The target is a NusG-like N-terminal domain-containing protein from Nitrospirota, possibly a single domain of it: MIPGYQKQKKPIERDEQIQEQVIETSTDCRWYALQTQSRHEKQVRDRLLAVGIEPLLPLGKQRRQWSDRKVWTTLPLFSGYCFANFAMTSSLAVLKTPGVVRIVGTMRPEPIPAEEIAVLQQLSSVNPMMEPWDYFAEGAWVEVIRGPLIGVRGQFVRRTSHHGLVIRSSLLQRAALIHIGSDEVAPEQ

The starting design is a 64-residue minibinder: QKEEERILKAMRKRRDELPILIAIASGEEREKLEKERDELEKIYRERYFKYMEKVEAEEYNNRQ

In silico complex, binder last:
């Protein structure tokens, strides 16, 4: 035990009370949305990881007709945004990451609700078929009862060739439709 | 601090408008809008970073 090593670097501008920094760094971390430069979402994800900041970039798959074959492309679920877990005391490190424009919020950064992050994490592990969707479109509220997205809630949309679940972020004012079968959902209770 | 927030909010509103205006514009009008977008992005980034320096400093102070 090293008693008395309490300040060592008390006035270290990059540090602070070491014990408080360590404790609060892990408990003060929140998920934020980052606005990125156009088409830099994947690069921002990779750059954040490289500097020790946990990223989250939900991707979806689109099939595109390419001459006489179909090709898969992987695109961000919410174009122009990437998510990251960090404490506000690290906000400048995030902003210094090339491609990051700002931390999303009405004025100050606003953390993303934990339940919304959980949905995004589930989606990120699946990489579902997806397409852009109208933020204001309506549908019946359902809950996923089967498959890797179990527990996710959203509005169900019936279409001729496929059905979908709408994922929205009011903070981002964005929506995406992910493909899901009617047998995977049930009316929300 | 409230004055800077108001300025940043106005800049952000214009930043959000410009892509739409650029998408429907052509010729010289489009080029002028693209130049405005590029200049606004530089100015916004400088101001936003300075604003966030204050936010981060406040976060450190609130840890006391």
């Amino acid at each position: 035990m090293i008693p008395g090593y309490q300040k060592q670097k008390k006035p270290i501008e990059r540090d602070e009370q070491i014990q408080e920094q360590v404790i609060e760094t892990s408990t003060d971390c929140r998920w934020y949305a980052l606005q990125t430069q156009s088409r830099h979402e994947k690069q921002v994800r990779d750059r954040l990881l490289a500097v020790g900041i946990e990223p989250l970039l939900p991707l979806g798959k689109q099939r595109r007709q390419w001459s006489d074959r179909k090709v898969w492309t992987t695109l961000p679920l919410f174009s122009g945004y990437c998510f990251a877990n960090f404490a506000m005391t690290s906000s400048l490190a995030v902003l210094k990451t090339p491609g990051v424009v700002r931390i999303v919020g009405t004025m100050r950064p606003e953390p993303i609700p934990a339940e919304e992050i959980a949905v995004l994490q589930q989606l990120s592990s699946v990489n579902p078929m997806m397409e852009p969707w109208d933020y204001f479109a309506e549908g019946a509220w359902v809950e996923v009862i089967r498959g890797p997205l179990i527990g996710v809630r959203g509005q169900f949309v019936r279409r001729t060739s496929h059905h979908g679940l709408v994922i929205r972020s009011s903070l981002l004012q964005r929506a995406a439709l992910i493909h899901i079968g009617s047998d995977e959902v049930a009316p929300e209770q | 601090q409230k004055e800077e927030e108001r300025i940043l909010k106005a800049m952000r509103k214009r930043r959000d408008e410009l892509p739409i205006l650029i998408a429907i514009a052509s010729g010289e009008e489009r080029e002028k809008l693209e130049k405005e977008r590029d200049e606004l992005e530089k100015i916004y980034r400088e101001r936003y970073f300075k604003y966030m320096e204050k936010v981060e400093a406040e976060e450190y102070n609130n840890r006391q």

The binder's two helices face a site that combines a helical stretch of the target (Met88, Ser91, Leu92, Leu95, Lys96), strand residues (Gln35, Val101, Arg102, Ile103, Arg174) and loops (including Gln37, Met107, Arg108 and Pro109). The surface mixes hydrophobic side chains with positive charges. All structures here are computed, so read every effect on binding as a prediction rather than a measurement.

## Round 1: Position 19

What happens with arginine in place of Pro19, a residue in the binder's first helix with no stable target contact?

Prediction: The modelled interface deteriorates. Arg19 only grazes the target's Gln35, and the binder's Arg12 loses a hydrogen bond to the backbone of Gly105. The added charge seems to earn little here, and the starting design remains the current lead.

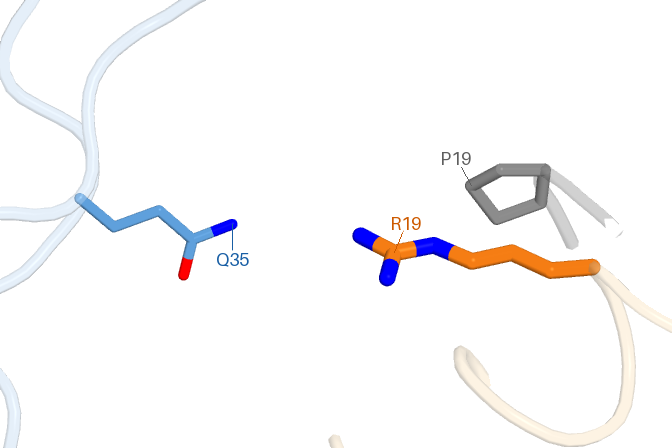
Arginine in place of Pro19 near Gln35, with the old side chain gray, the new one orange and target residues blue. Each close-up shows one of several predicted models, with close polar atoms joined by dashes; the text counts only contacts that most of the models share.

## Round 2: Position 12

The binder's Arg12, in the first helix, rests against the target's like-charged Arg102 and hydrogen-bonds to the backbone of Gly105 and Thr106. What does leucine do in its place?

Prediction: Predicted affinity holds roughly steady, and the edit is not kept. Leu12 still lies against Arg102. Relief from charge repulsion may offset the lost hydrogen bonds.

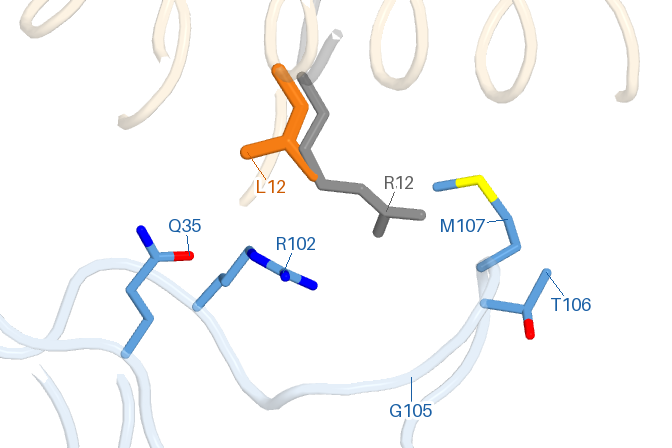
Leucine in place of Arg12, with the target's Gln35, Arg102, Gly105, Thr106 and Met107.

## Round 3: Position 56

In the binder's second helix, Glu56 touches the target's Thr89 and Leu92 and hydrogen-bonds to the backbone of Ser91 and Leu92. How does valine fare in its place?

Prediction: The variant is expected to be a stronger binder and becomes the current lead. Val56 keeps the packing without those hydrogen bonds. Elsewhere, the binder's Val55 gains contact with Arg108, while its Arg45 loses a hydrogen bond to Leu95. A nonpolar side chain may sit more comfortably beside Leu92 than a carboxylate, which is costly to pull out of water.

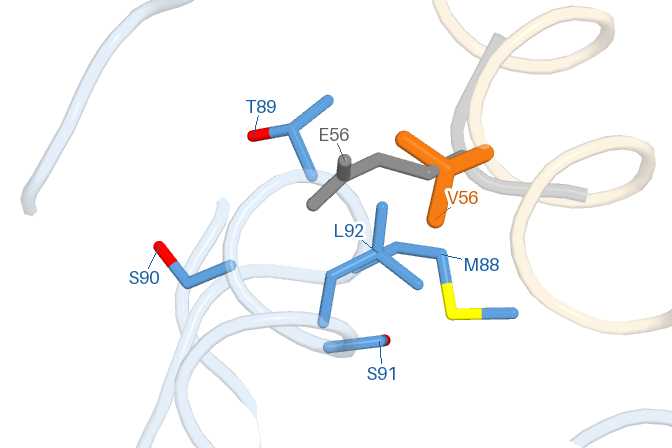
Valine in place of Glu56, beside the target's Met88 through Leu92.

## Round 4: Position 63

Near the end of the second helix, the binder's Arg63 forms a salt bridge with the target's Asp28. What about asparagine in its place?

Prediction: The modelled interface is about as good as before, and the current lead stays. Asn63 merely brushes the target's Ser26. The salt bridge is probably worth little, as is common for ion pairs at an interface's edge.

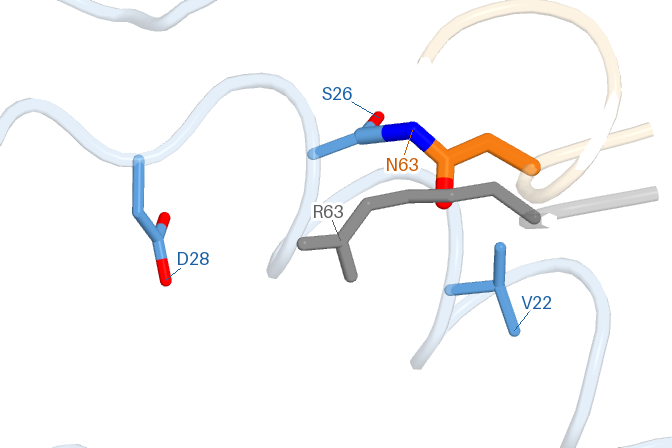
Asparagine in place of Arg63, with the target's Val22, Ser26 and Asp28.

## Round 5: Positions 48, 51 and 55

The binder's Tyr48 lies against the target's Leu95 and Arg102 and hydrogen-bonds to the backbone of Ile103. Further along the second helix, Tyr51 meets Met107 and Val55 meets Arg108. What follows from leucine in place of Tyr48, valine in place of Tyr51 and glutamate in place of Val55?

Prediction: Predicted affinity falls sharply, and the edits are dropped. The binder can no longer be placed reliably, so its new contacts are unknown. Removing two aromatic rings plausibly hollows out the interface, but no single edit can be blamed.

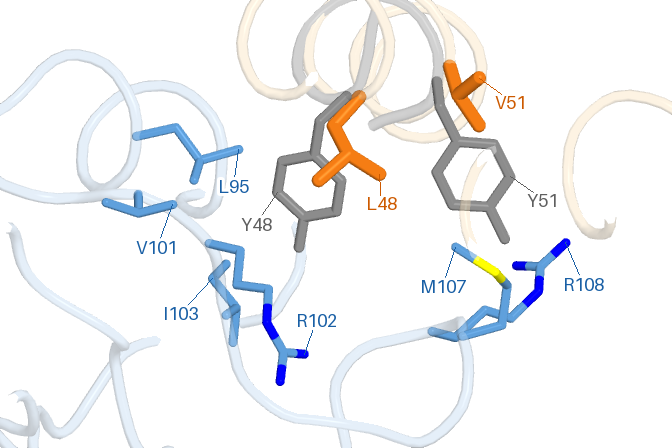
Leucine in place of Tyr48 and valine in place of Tyr51, laid onto the earlier design's pose near the target's Leu95, Arg102, Ile103 and Met107.

## Round 6: Position 58

Glu58, on the binder's second helix, pairs with the target's Arg108. What is the effect of phenylalanine in its place?

Prediction: This design is expected to be a weaker binder and is set aside. Phe58 finds no lasting partner on the target. The edit apparently trades a useful salt bridge for an exposed hydrophobic ring.

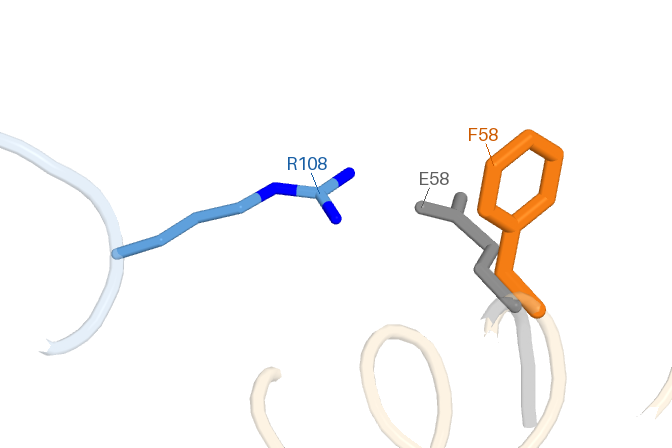
Phenylalanine in place of Glu58, with the target's Arg108.

## Round 7: Positions 12, 19 and 52

The binder's Arg12 touches the target's Arg102 and hydrogen-bonds to Thr106, Pro19 has no regular partner, and Met52, in the second helix, lies against Leu95 and Pro109. What comes of combining leucine in place of Arg12, arginine in place of Pro19 and phenylalanine in place of Met52?

Prediction: The modelled interface improves, and all three edits enter the current lead. The pose shifts. Phe52 keeps methionine's partners and adds the target's Ser91, Leu92 and Ile103. Leu12 stays against Arg102, while Arg19 hydrogen-bonds to the backbone of Ser79 and touches the like-charged Arg174. The binder's Glu5 gains a salt bridge to Arg108, though Val55 and Val56 lose their packing.

A broad ring filling a hydrophobic hollow is a tempting explanation, since neither of the other edits helped alone. But Phe52 is never tested by itself, so the credit belongs to the combination.

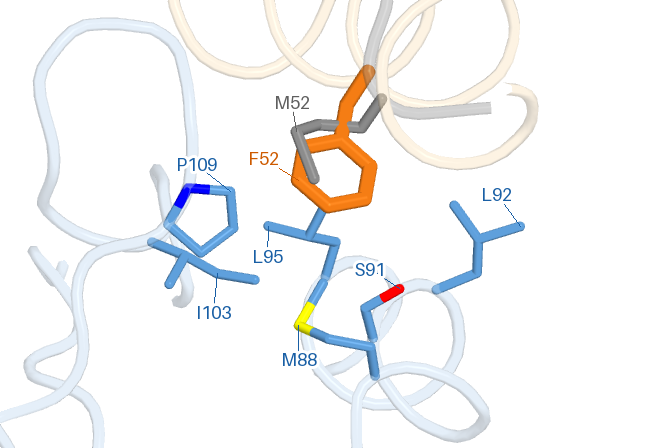
Phenylalanine in place of Met52, among the target's Met88, Ser91, Leu92, Leu95, Ile103 and Pro109.

## Round 8: Position 15

The binder's Arg15, in the first helix, now touches the target's Gln35 and sits near Arg174. How does leucine do in its place?

Prediction: Predicted affinity rises, and this becomes the current lead. Leu15 makes no persistent target contact, so the benefit may come from removing a positive charge near Arg174. Meanwhile, the binder's Glu41 gains contact with Val101, and its Arg37 leaves the target's Ser38 and like-charged Arg39.

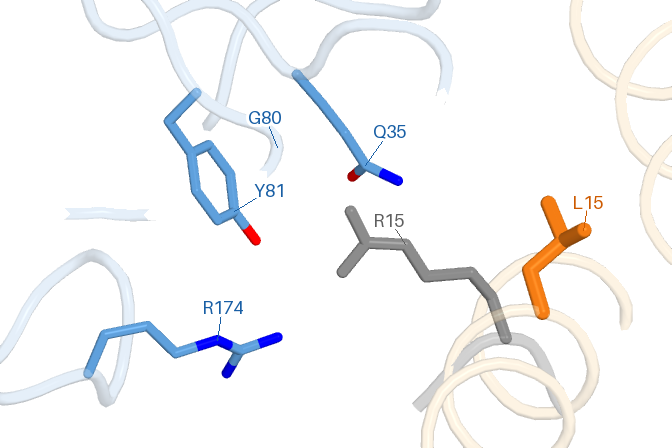
Leucine in place of Arg15, with the target's Gln35, Gly80, Tyr81 and Arg174.

## Round 9: Position 46

Glu46, in the binder's second helix, has no stable target contact. What changes with aspartate in its place?

Prediction: Predicted affinity barely moves, and the edit is left behind. Asp46 keeps the same charge and also stays clear of the target.

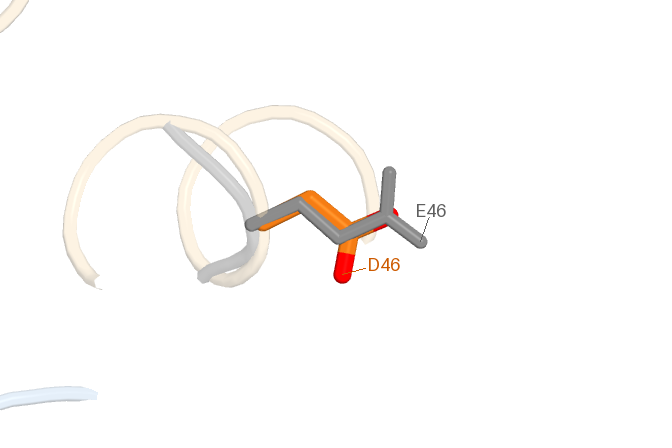
Aspartate in place of Glu46, with no target residue close enough to draw.

## Round 10: Position 20

What about lysine in place of Ile20, a first-helix residue that does not consistently touch the target?

Prediction: The variant is expected to bind about as well, so the current lead stands. Lys20 finds no partner either, and its charge is probably too distant to matter.

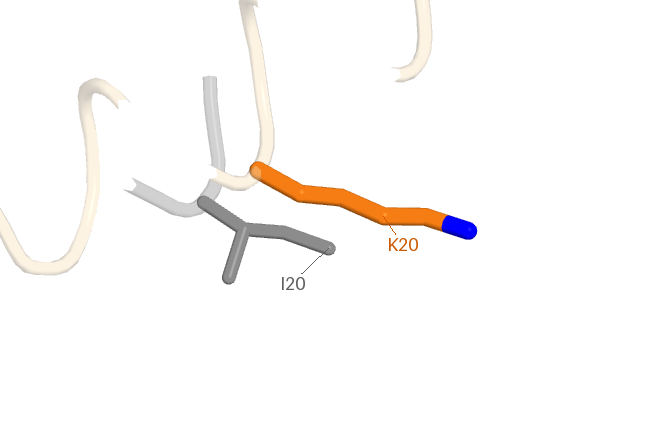
Lysine in place of Ile20, with no target residue in range.

## Round 11: Position 48

The binder's Tyr48 still touches the target's Leu95 and Arg102 and hydrogen-bonds to the backbone of Ile103. How does histidine fare in its place?

Prediction: The modelled interface deteriorates, and tyrosine stays. His48 retains only the Arg102 contact. Elsewhere, the binder's Leu8 loses Met107 while Ala57 picks up Leu92. The smaller, more polar ring seems unable to cover Leu95 or reach Ile103, which also fits the loss seen when leucine was one of round 5's edits.

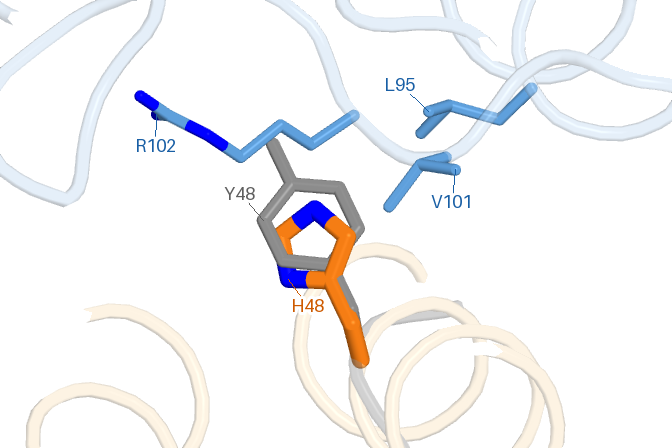
Histidine in place of Tyr48 near the target's Leu95, Val101 and Arg102, with the old binder laid onto the new pose.

## Round 12: Position 64

The binder ends in Gln64, a loop residue without a regular target contact. What does threonine do in its place?

Prediction: Predicted affinity stays level, and the edit is not adopted. Thr64 is likewise unengaged, as one might expect at a loose chain end. The binder's Arg19 gains contact with Arg174, to no evident effect.

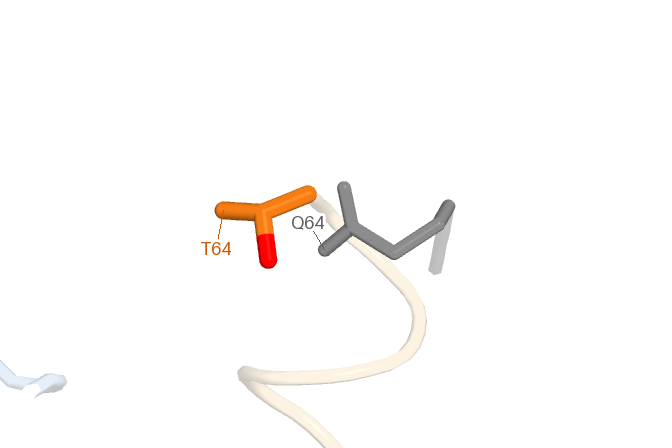
Threonine in place of Gln64, with the old binder laid onto the new pose and no target residue nearby.

## Round 13: Position 61

Late in the binder's second helix, Asn61 has no lasting target contact. What happens with lysine in its place?

Prediction: The modelled interface neither gains nor loses appreciably, and the current lead holds. Lys61 also lacks a partner. A new hydrogen bond from the binder's Gln64 to the target's Ser26 appears to add little.

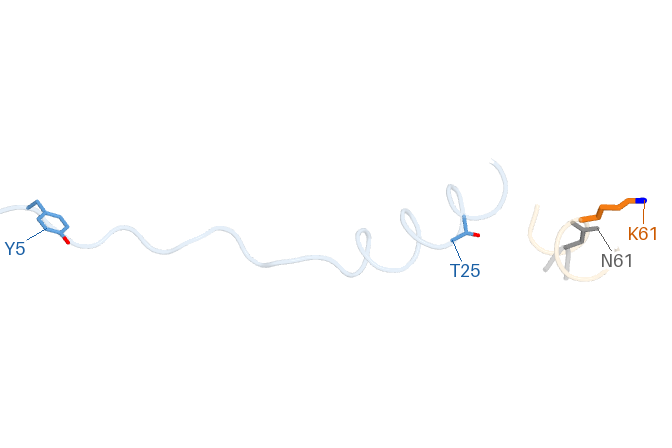
Lysine in place of Asn61, with the target's Tyr5 and Thr25.

## Round 14: Position 41

Glu41, in the binder's second helix, sits against the target's Gln37 and Val101. What is the result of phenylalanine in its place?

Prediction: The variant is expected to be a much weaker binder and is discarded. Phe41 keeps Val101 but loses Gln37. A rigid nonpolar ring may suit this partly polar spot poorly, though the contacts alone do not explain so large a drop.

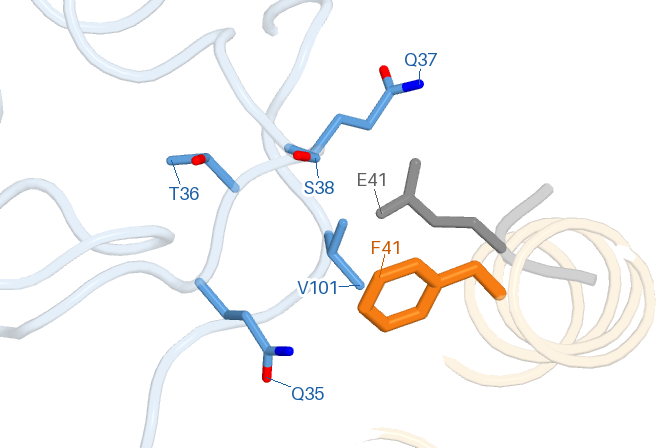
Phenylalanine in place of Glu41, with the target's Gln35, Thr36, Gln37, Ser38 and Val101.

## Round 15: Positions 24, 46 and 63

In the current lead, Ile24 on the first helix and Glu46 and Arg63 on the second all lack stable target contacts. What follows from threonine in place of Ile24, aspartate in place of Glu46 and lysine in place of Arg63?

Prediction: Predicted affinity is essentially unchanged, and none is carried forward. The new side chains also stay off the target, which likely explains the tolerance. The Arg19 and Gln64 contacts from rounds 12 and 13 reappear, again without clear benefit.

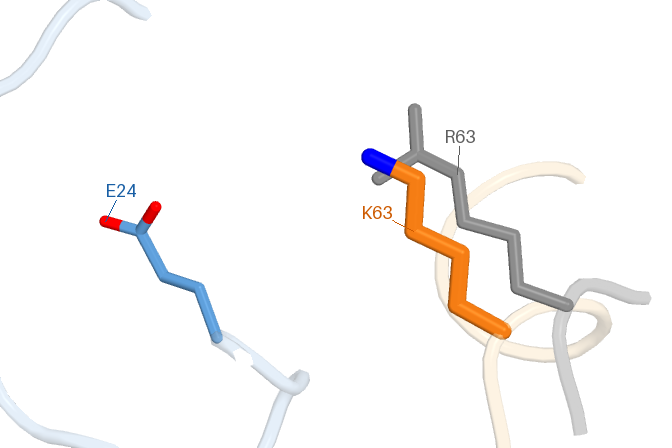
Lysine in place of Arg63, with the target's Glu24.

## What the target wants

The best design overall comes from round 8: QKEEERILKAMLKRLDELRILIAIASGEEREKLEKERDELEKIYRERYFKYFEKVVAEEYNNRQ

It carries Leu12, Leu15, Arg19, Phe52 and Val56. Its interface is confidently modelled, and its predicted affinity is far above the starting design's.

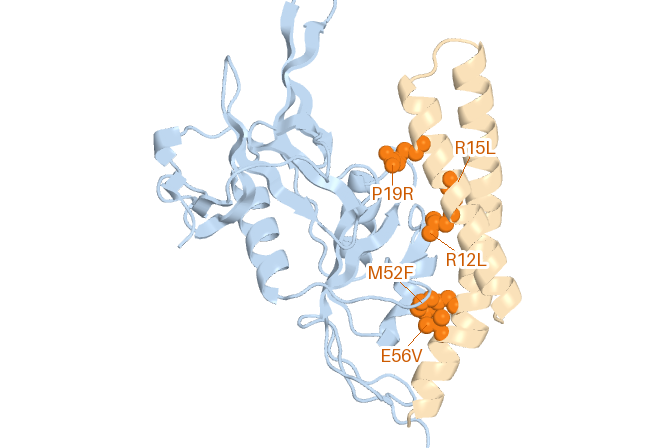
The final complex, with the target pale blue, the binder pale orange and side chains that differ from the start as orange spheres.

The predictions favor an aromatic core on the binder's second helix. Tyr48 supplies both packing and a hydrogen bond to the backbone of the target's Ile103. Phe49 covers Leu92, Leu95 and Lys96, Phe52 sits among Met88, Leu92, Leu95, Ile103 and Pro109, and Tyr51 meets Met107 and Arg108. Beside them, Tyr44 lies against Val101 and Arg102, and Arg45 hydrogen-bonds to the target's backbone. Of these positions, only 48 was tested alone.

Around that core, the predictions favor valine over glutamate at binder position 56, leucine over arginine at 15, and glutamate over phenylalanine at 41 and 58. Acidic side chains complement the target's arginines: the binder's Glu5 and Glu59 pair with Arg108, and Asp16 with Arg174. Binder positions 20, 24, 46, 61, 63 and 64 tolerate the edits tried.

The predictions argue against shrinking Tyr48, putting bulky rings on the polar rim, and placing positive charge near the target's arginines, although Arg19 shows that such a charge can be accommodated within a favorable combination.